# Shaping a nanobody against TusB

A tyrosine with a broad ring and a polar tip sits on a helix of TusB, a protein from Buchnera aphidicola. That helix, the strand at the end of the chain and a few neighboring residues form the site for this nanobody.

TusB sequence: MLHTLMKSPFKTDISFFINMLKISDDFLALQDGVLIALNNNVFLNKITFSEAKLYAIKEDVYARGIHKNVSRKFILINYSQFVKLTLKNKKQIIW

Starting nanobody: ELQLVESGGGLVQAGGSLTVSCAASGFTENIFWMGWSRQAPGKERELVAAIQLGVHIIYADTVKGRFTISRDNAKNTLYLQMNSLKPEDTAMYYCAALQIQGPREPAYAEVYWGQGTQVTVSG

Backbone model:
């Protein structure tokens, strides 16, 4: 299952959705959702505990000036990799 | 509700050009990206080009400089202009779209596919 976050985790109640993540899942942050990948944010420990694969869109990270503070647990991917990831998963849930 | 219908495929000689179209109809709101994939006989489907509305255009390396993707928002139609065609471009070309659907929370997204249009490059 692909899970995606487009909105800031600080403006959206995502606690329920984090609990749904499983080791077999992919998680992708894009747009303002990339703020979840910041070091020392309140959600980081819980989302990394899921052991799901964690991705963030590189372009969105750089556009927000946060690339130096992104957790090493997140793999930065470009938009081409994003499109390929969504094509592999016919369905996804958006937090 | 979102329906994608491709057209414009056909037989063309190597070095030639062809444009394929994808008309979107039904519920066309909240399309996040649209794109083209292709599948040759016996091969896996591969991404050719995609356009994220207002942000990014992506091409596979094998088509860069030869293919151009564009969208007419007024007609809800996606285009792929293919120039300098090669026999290895022979494939069924599929339109795809990612649409965000559903209620407020959680929102769901789904990839919709067209039925495809055949492009055959002889030579």
């Amino acid at each position: 299952m692909l899970h995606t976050l487009m909105k800031s985790p600080f403006k959206t109640d995502i606690s329920f959705f984090i609990n749904m993540l499983k080791i077999s899942d992919d998680f992708l942050a894009l747009q303002d959702g990339v703020l979840i990948a910041l070091n020392n944010n309140v959600f980081l420990n819980k989302i990394t505990f899921s052991e799901a694969k964690l991705y963030a869109i590189k372009e969105d990270v750089y556009a927000r000036g946060i690339h130096k503070n992104v957790s090493r647990k997140f793999i930065l991917i470009n938009y081409s990799q994003f499109v390929k990831l969504t094509l592999k998963n016919k369905k996804q849930i958006i937090w | 509700e979102l329906q994608l219908v491709e057209s414009g495929g056909g037989l063309v000689q190597a070095g030639g050009s062809l444009t394929v179209s994808c008309a979107a109809s039904g519920f066309t709101e909240n399309i996040f990206w649209m794109g083209w994939s292709r599948q040759a006989p016996g091969k896996e489907r591969e991404l050719v080009a995609a356009i994220q509305l207002g942000v990014h255009i992506i091409y596979a390396d094998t088509v860069k400089g030869r293919f151009t993707i564009s969208r007419d928002n007024a007609k809800n139609t996606l285009y792929l202009q293919m120039n300098s065609l090669k026999p290895e471009d022979t494939a069924m070309y599929y339109c795809a779209a990612l649409q965000i659907q559903g209620p407020r929370e959680p929102a769901y997204a789904e990839v919709y596919w067209g039925q495809g249009t055949q492009v055959t490059v002889s030579g």

Nothing here is measured: the structures are predicted, and each effect on binding is judged from how a model scores the interface. Numbering is sequential along each chain and follows no antibody scheme. Residues belong to the nanobody unless marked as TusB's or the target's.

At the start, CDR1, CDR2 and framework L47 cover the target helix from Y79 to L87. CDR3 runs beside the target strand, where A107 and A109 form backbone hydrogen bonds with TusB I94 and Q92, respectively. Each design is built on the best so far, called the current lead.

## The helix face and its surroundings

What does A50→V do in CDR2? The design is inferior by the score. A50 rests against TusB V83, and with valine the nanobody cannot be placed reliably, which suggests there is little room here for a branched side chain.

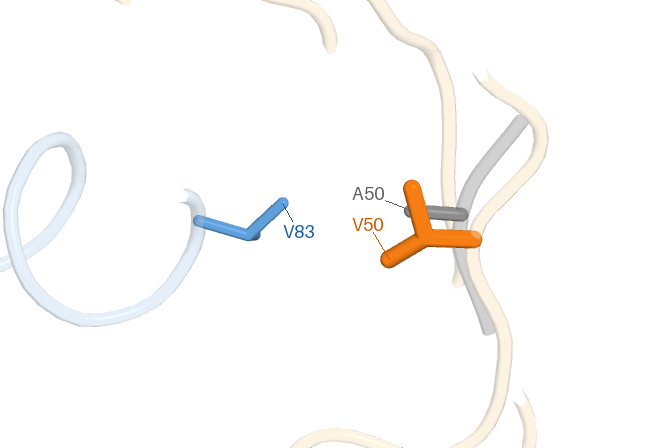
A50→V is shown beside TusB V83, with the old side chain gray, the new one orange and the target blue. Here and below, any dashes link polar atoms that lie close in one sampled model; only those that persist from model to model count as bonds in the text.

How does F32→M + E110→V, in CDR1 and CDR3, compare? It is superior by the score and becomes the current lead. F32 packs against TusB M6, L30 and F82, which methionine only grazes. E110 lies against target K91, whereas valine has no steady partner.

Nearby, W33 gains a hydrogen bond to TusB T86 and Q52 reaches target F82, while V111 loses its backbone bond to target K90. Flexible methionine may let its neighbors settle onto the helix, but neither mutation can be credited alone.

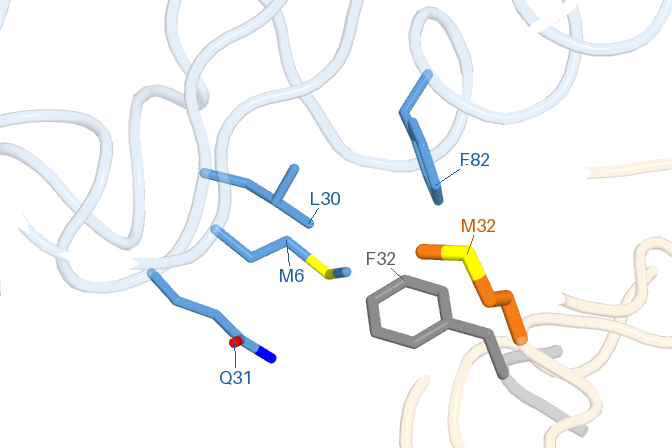
F32→M is shown with TusB M6, L30, Q31 and F82.

Does I100→L, a swap of isomers in CDR3, matter? By the score, it is far inferior. I100 touches TusB I94, and the leucine version has no trustworthy modelled complex. Since the two side chains are similarly hydrophobic, shape is the likely cause.

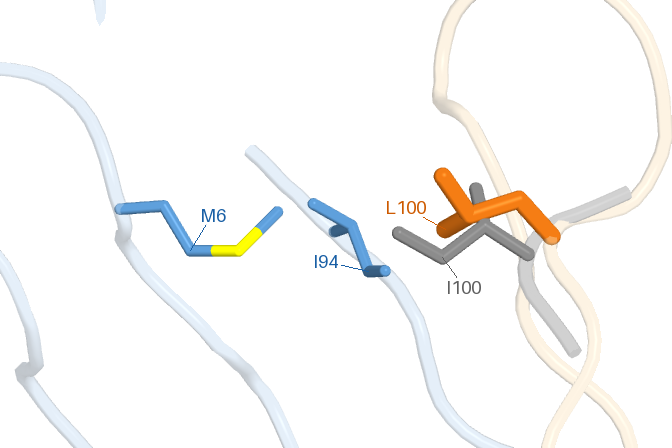
I100→L appears beside TusB M6 and I94.

## Along the target strand

What follows from E29→L + A109→M, in CDR1 and CDR3? The pair is inferior by the score. Position 29 has no lasting target contact before or after. M109 keeps alanine's backbone bond and packing with TusB Q92 and also reaches target T4 and I94. These added contacts do not explain the decline, and either mutation could be responsible.

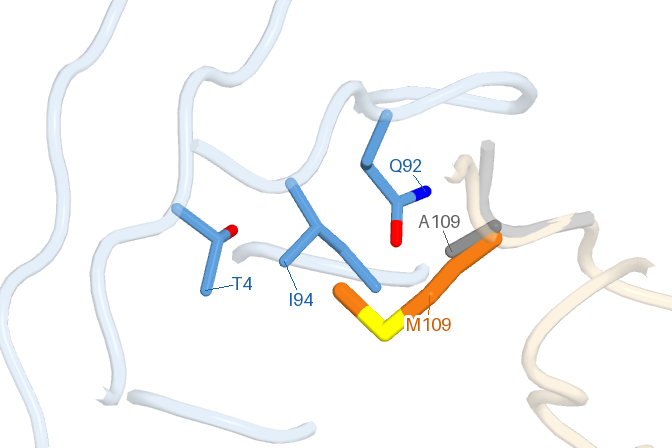
A109→M is drawn with TusB T4, Q92 and I94.

And M32→L + A109→L, in the same two loops? This design proves far inferior by the score. In the current lead, M32 brushes TusB M6, L30 and F82, and A109 pairs with target Q92. The leucines leave no dependable placement. Bulk at 109 may crowd the paired backbones, though the design does not isolate that effect.

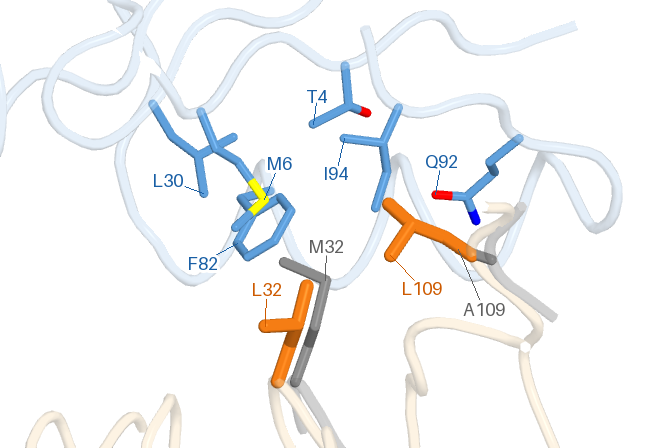
M32→L + A109→L is shown among TusB T4, M6, L30, F82, Q92 and I94.

How does CDR3 respond to L98→K + Y108→P? The result is far inferior by the score. L98 leans on TusB T86 and Y108 on target I93, but the new complex is too uncertain to read. Lysine may bring charge into a sheltered spot, and proline may distort the backbone between the hydrogen-bonded A107 and A109.

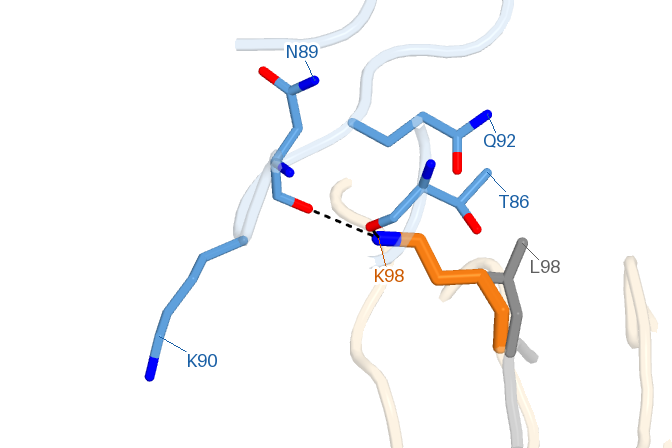
L98→K is drawn with TusB T86, N89, K90 and Q92.

What about L98→N + A107→I, also in CDR3? The score is essentially unchanged, so neither mutation is kept. N98 stays against TusB T86, and its amide adds a hydrogen bond to target Q92. I107 retains alanine's backbone bond and packing with target I94. Elsewhere, M32 settles onto target M6 and P106 leaves target F17, so gains and losses may cancel.

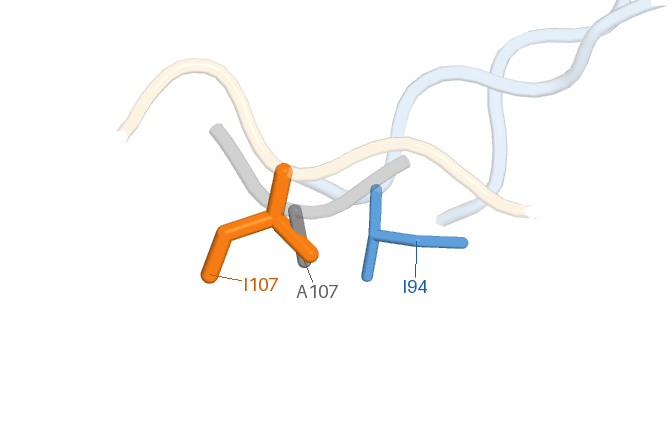
A107→I appears beside TusB I94.

## Across helix and strand

Where does I58→V + Y108→H, in CDR2 and CDR3, rank? Superior by the score, it takes over as the current lead. The shorter valine preserves isoleucine's packing on TusB Y79 and S80. Histidine only skims target Q92, I93 and I94, where tyrosine rests firmly on target I93. The contacts offer no clear reason for the gain.

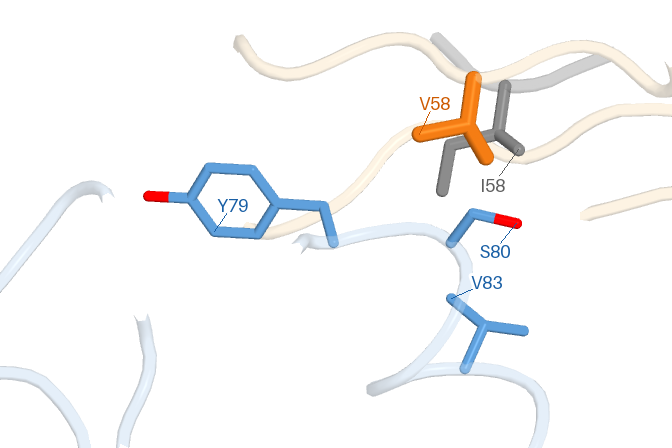
I58→V is shown with TusB Y79, S80 and V83.

What happens with W33→S in CDR1? It is far inferior by the score. Tryptophan spreads across TusB F82, V83 and L87 and hydrogen-bonds to target T86. Serine yields no credible complex, probably because it is much too small to cover that hydrophobic surface.

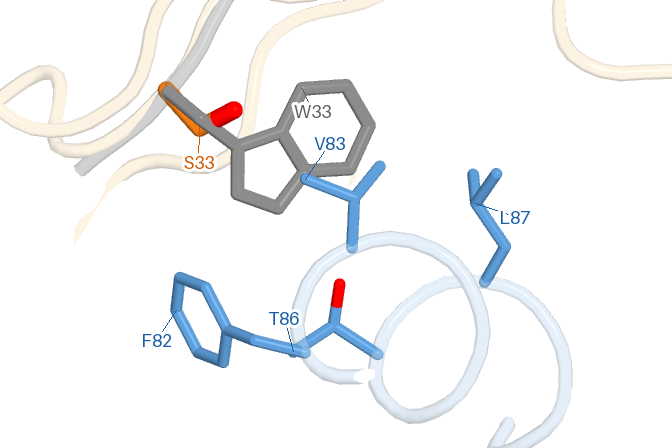
W33→S is laid onto the earlier design's pose, beside TusB F82, V83, T86 and L87.

How does M32→T fare next door? The score rates it far inferior. M32 now sits against TusB F82, and with threonine the nanobody's position becomes uncertain. A short, polar, branched side chain probably suits this greasy patch poorly.

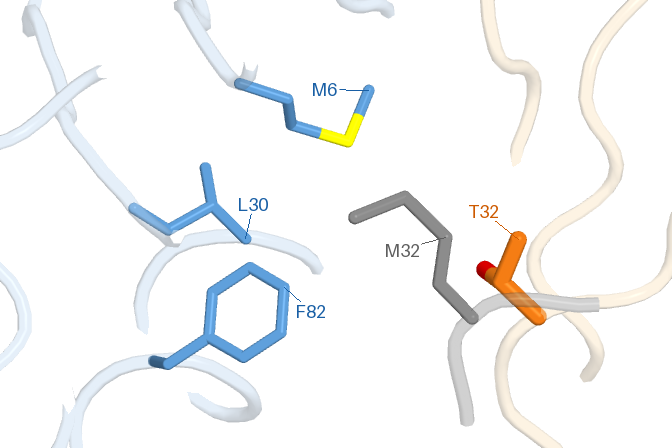
M32→T is drawn with TusB M6, L30 and F82.

What does V58→I + A107→I do across CDR2 and CDR3? The combination is far inferior by the score. Position 58 still touches TusB Y79 and S80, and 107 keeps its backbone bond and packing with target I94. However, M32 shifts from target F82 to M6, and P106 loses target F17. Similar shifts accompany the earlier, neutral design containing A107→I, so they do not explain a drop this large.

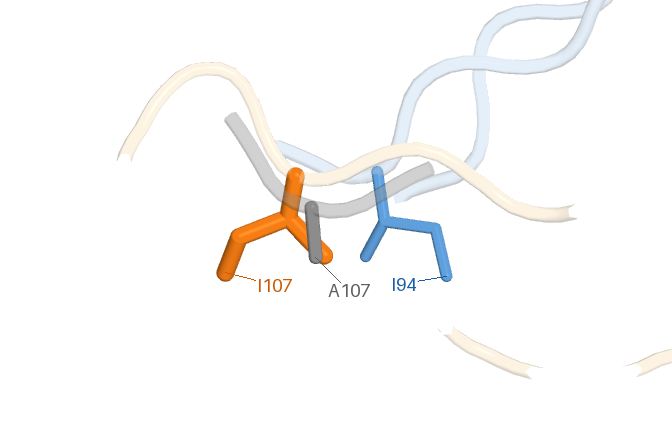
A107→I is shown next to TusB I94.

## Around the rim of the site

Does H56→S in CDR2 change the ranking? It scores about level with the current lead and is not carried forward. Histidine both packs against TusB Y79 and hydrogen-bonds to it. Serine keeps only the packing, which suggests that the bond contributes little.

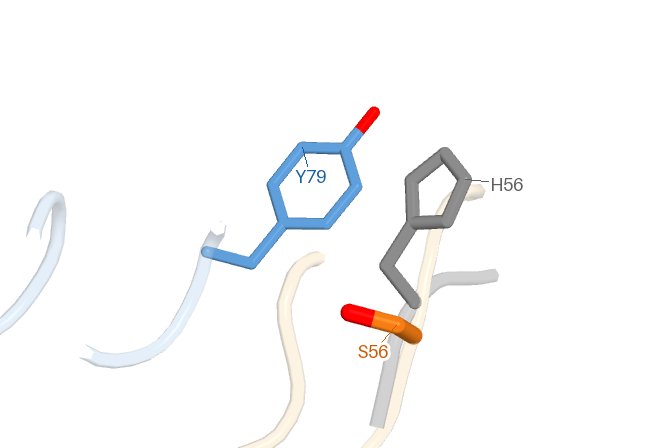
H56→S appears beside TusB Y79.

What is the effect of E105→P in CDR3? This design is superior by the score and becomes the current lead. Glutamate's salt bridge with TusB K7 gives way to proline lying against target W95, while A107 loses its packing on target I94. A proline ring pairs well with an aromatic face and stiffens a loop, which may be worth more here than the charge pair.

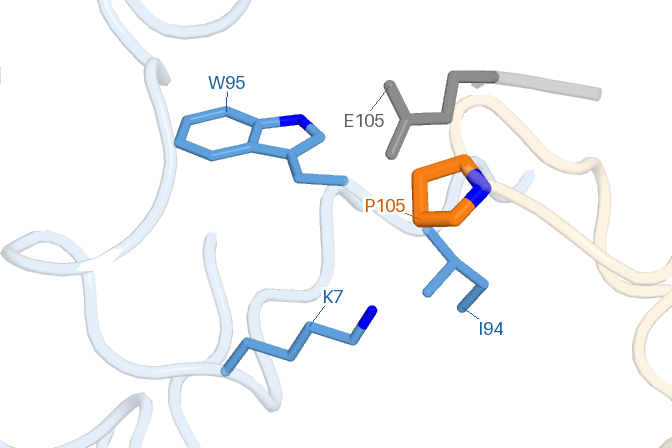
E105→P is drawn with TusB K7, I94 and W95.

How does M32→L in CDR1 do alone? The score hardly moves, and methionine stays. Leucine touches TusB M6 in place of F82, so either hydrophobic contact seems acceptable. This casts suspicion on A109→L in the earlier leucine pair, although the current lead has changed since then.

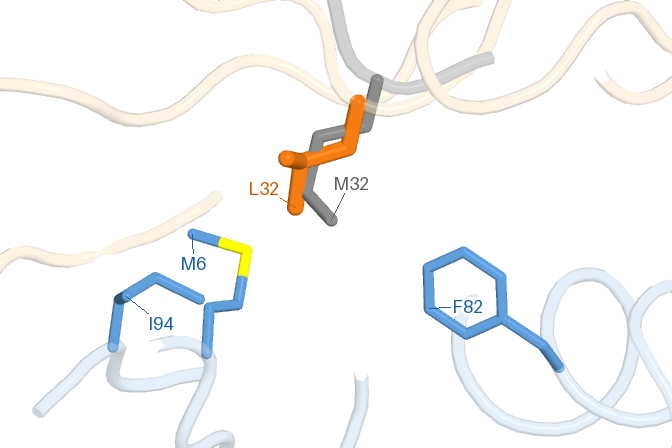
M32→L is shown with TusB M6, F82 and I94.

What comes of H56→M + L98→S, in CDR2 and CDR3? Together they are far inferior by the score. H56 meets TusB Y79 and L98 meets target T86, but no reliable arrangement emerges once they are replaced. Serine may be too short for a space that leucine or asparagine can fill, though methionine at 56 could also be responsible.

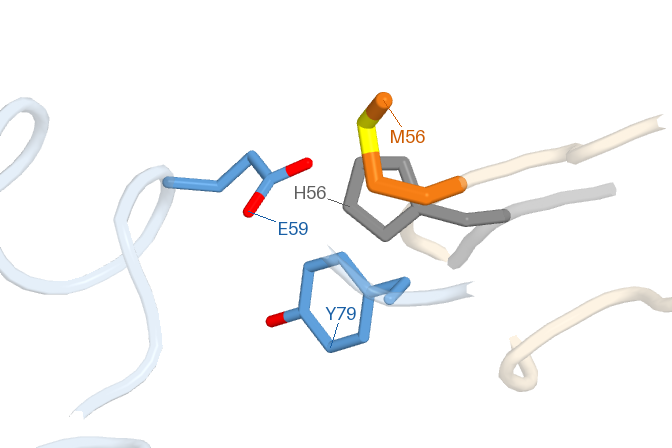
H56→M appears with TusB E59 and Y79.

## CDR2 beside the target tyrosine

How does Q52→V in CDR2 compare? It is far superior by the score and is carried forward as the current lead. Like glutamine, valine contacts TusB Y79 and F82. Its neighbor L53 now reaches target Q31 and Y79, while A50 comes away from target V83. A compact, nonpolar side chain plausibly suits the aromatic rings and lets this part of the loop draw closer.

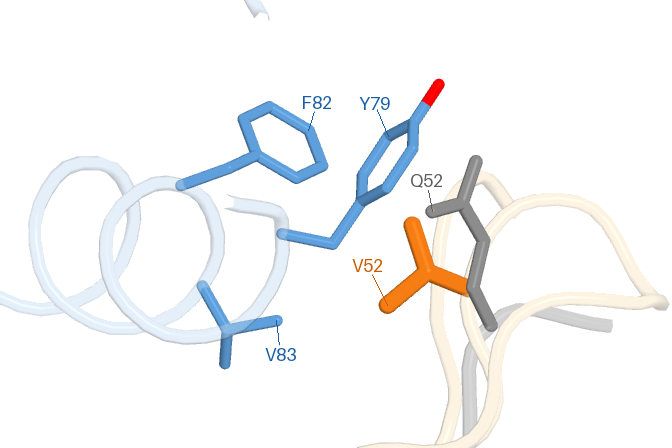
Q52→V is drawn with TusB Y79, F82 and V83.

And V52→Y at the same position? By the score, tyrosine is inferior. It too contacts TusB Y79 and F82, but L53 loses target Q31 and Y79. In exchange, A50 regains target V83, H56 hydrogen-bonds to target Y79 and I100 touches target M6. Comparing glutamine, valine and tyrosine suggests that a small residue at 52 helps by letting L53 reach the surface.

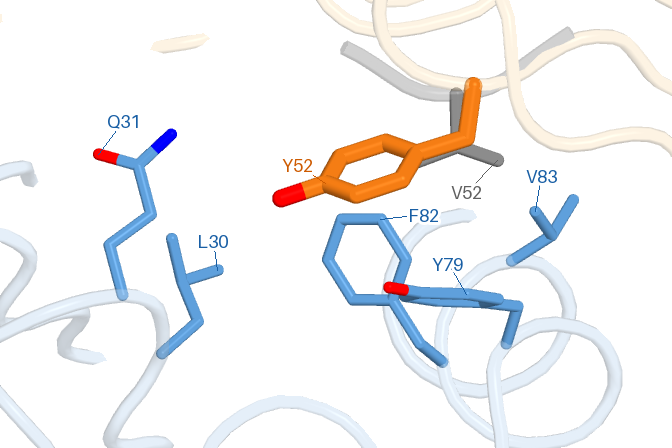
V52→Y is shown among TusB L30, Q31, Y79, F82 and V83.

What does V58→I in CDR2 do by itself? It roughly ties with the current lead, so valine remains. Isoleucine keeps the packing on TusB Y79 and S80 and adds target V83, with no evident benefit. That hints that the earlier paired outcomes owe more to Y108→H and A107→I, or to their combination with position 58, though the surrounding sequences differ.

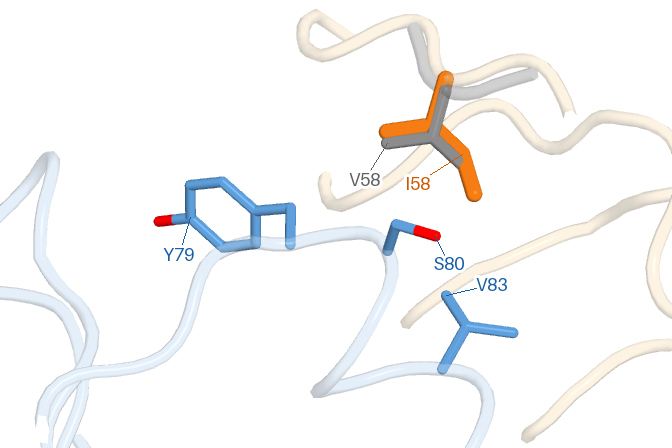
V58→I appears with TusB Y79, S80 and V83.

## The whole interface

The best design carries F32→M + Q52→V + I58→V + E105→P + Y108→H + E110→V. It is far superior to the start by the score, and its interface is predicted with confidence.

Final nanobody: ELQLVESGGGLVQAGGSLTVSCAASGFTENIMWMGWSRQAPGKERELVAAIVLGVHIVYADTVKGRFTISRDNAKNTLYLQMNSLKPEDTAMYYCAALQIQGPRPPAHAVVYWGQGTQVTVSG

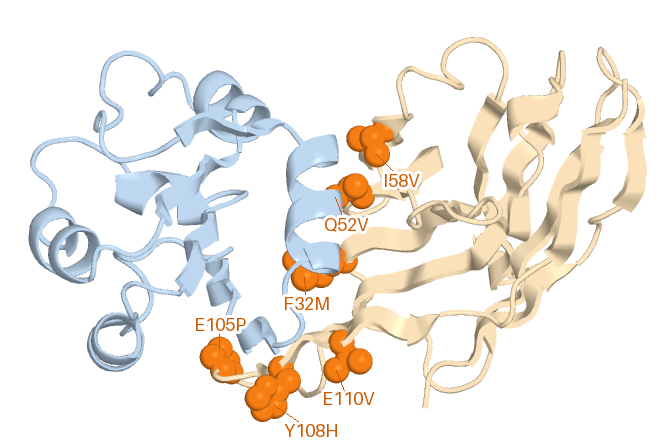
The final complex shows TusB in pale blue and the nanobody in pale orange, with side chains that differ from the start as orange spheres.

On the TusB helix, the predictions favor closely fitted hydrophobic cover. W33 supplies a large ring over target F82, V83 and L87 and a hydrogen bond to target T86, with L47, L98, V111 and W113 covering more of the helix. Around target Y79, they favor compact valine at 52 beside L53, and accept valine or isoleucine at 58 and histidine or serine at 56. Methionine or leucine at 32 suits the patch at target M6 and F82.

Along the strand, the predictions favor backbone pairing with TusB I94 and Q92 through alanines at 107 and 109, supported by isoleucine at 100. Prolines at 105 and 106 cover the aromatic patch of target F17 and W95.

They disfavor small polar residues at 32 and 33, valine at 50, tyrosine at 52 and leucine at 100. Paired mutations give less certain warnings against bulk at 107 or 109, proline at 108, and lysine or serine at 98. Added contacts alone do not ensure better predicted binding, and the side chains to prefer are those that leave their neighbors well seated.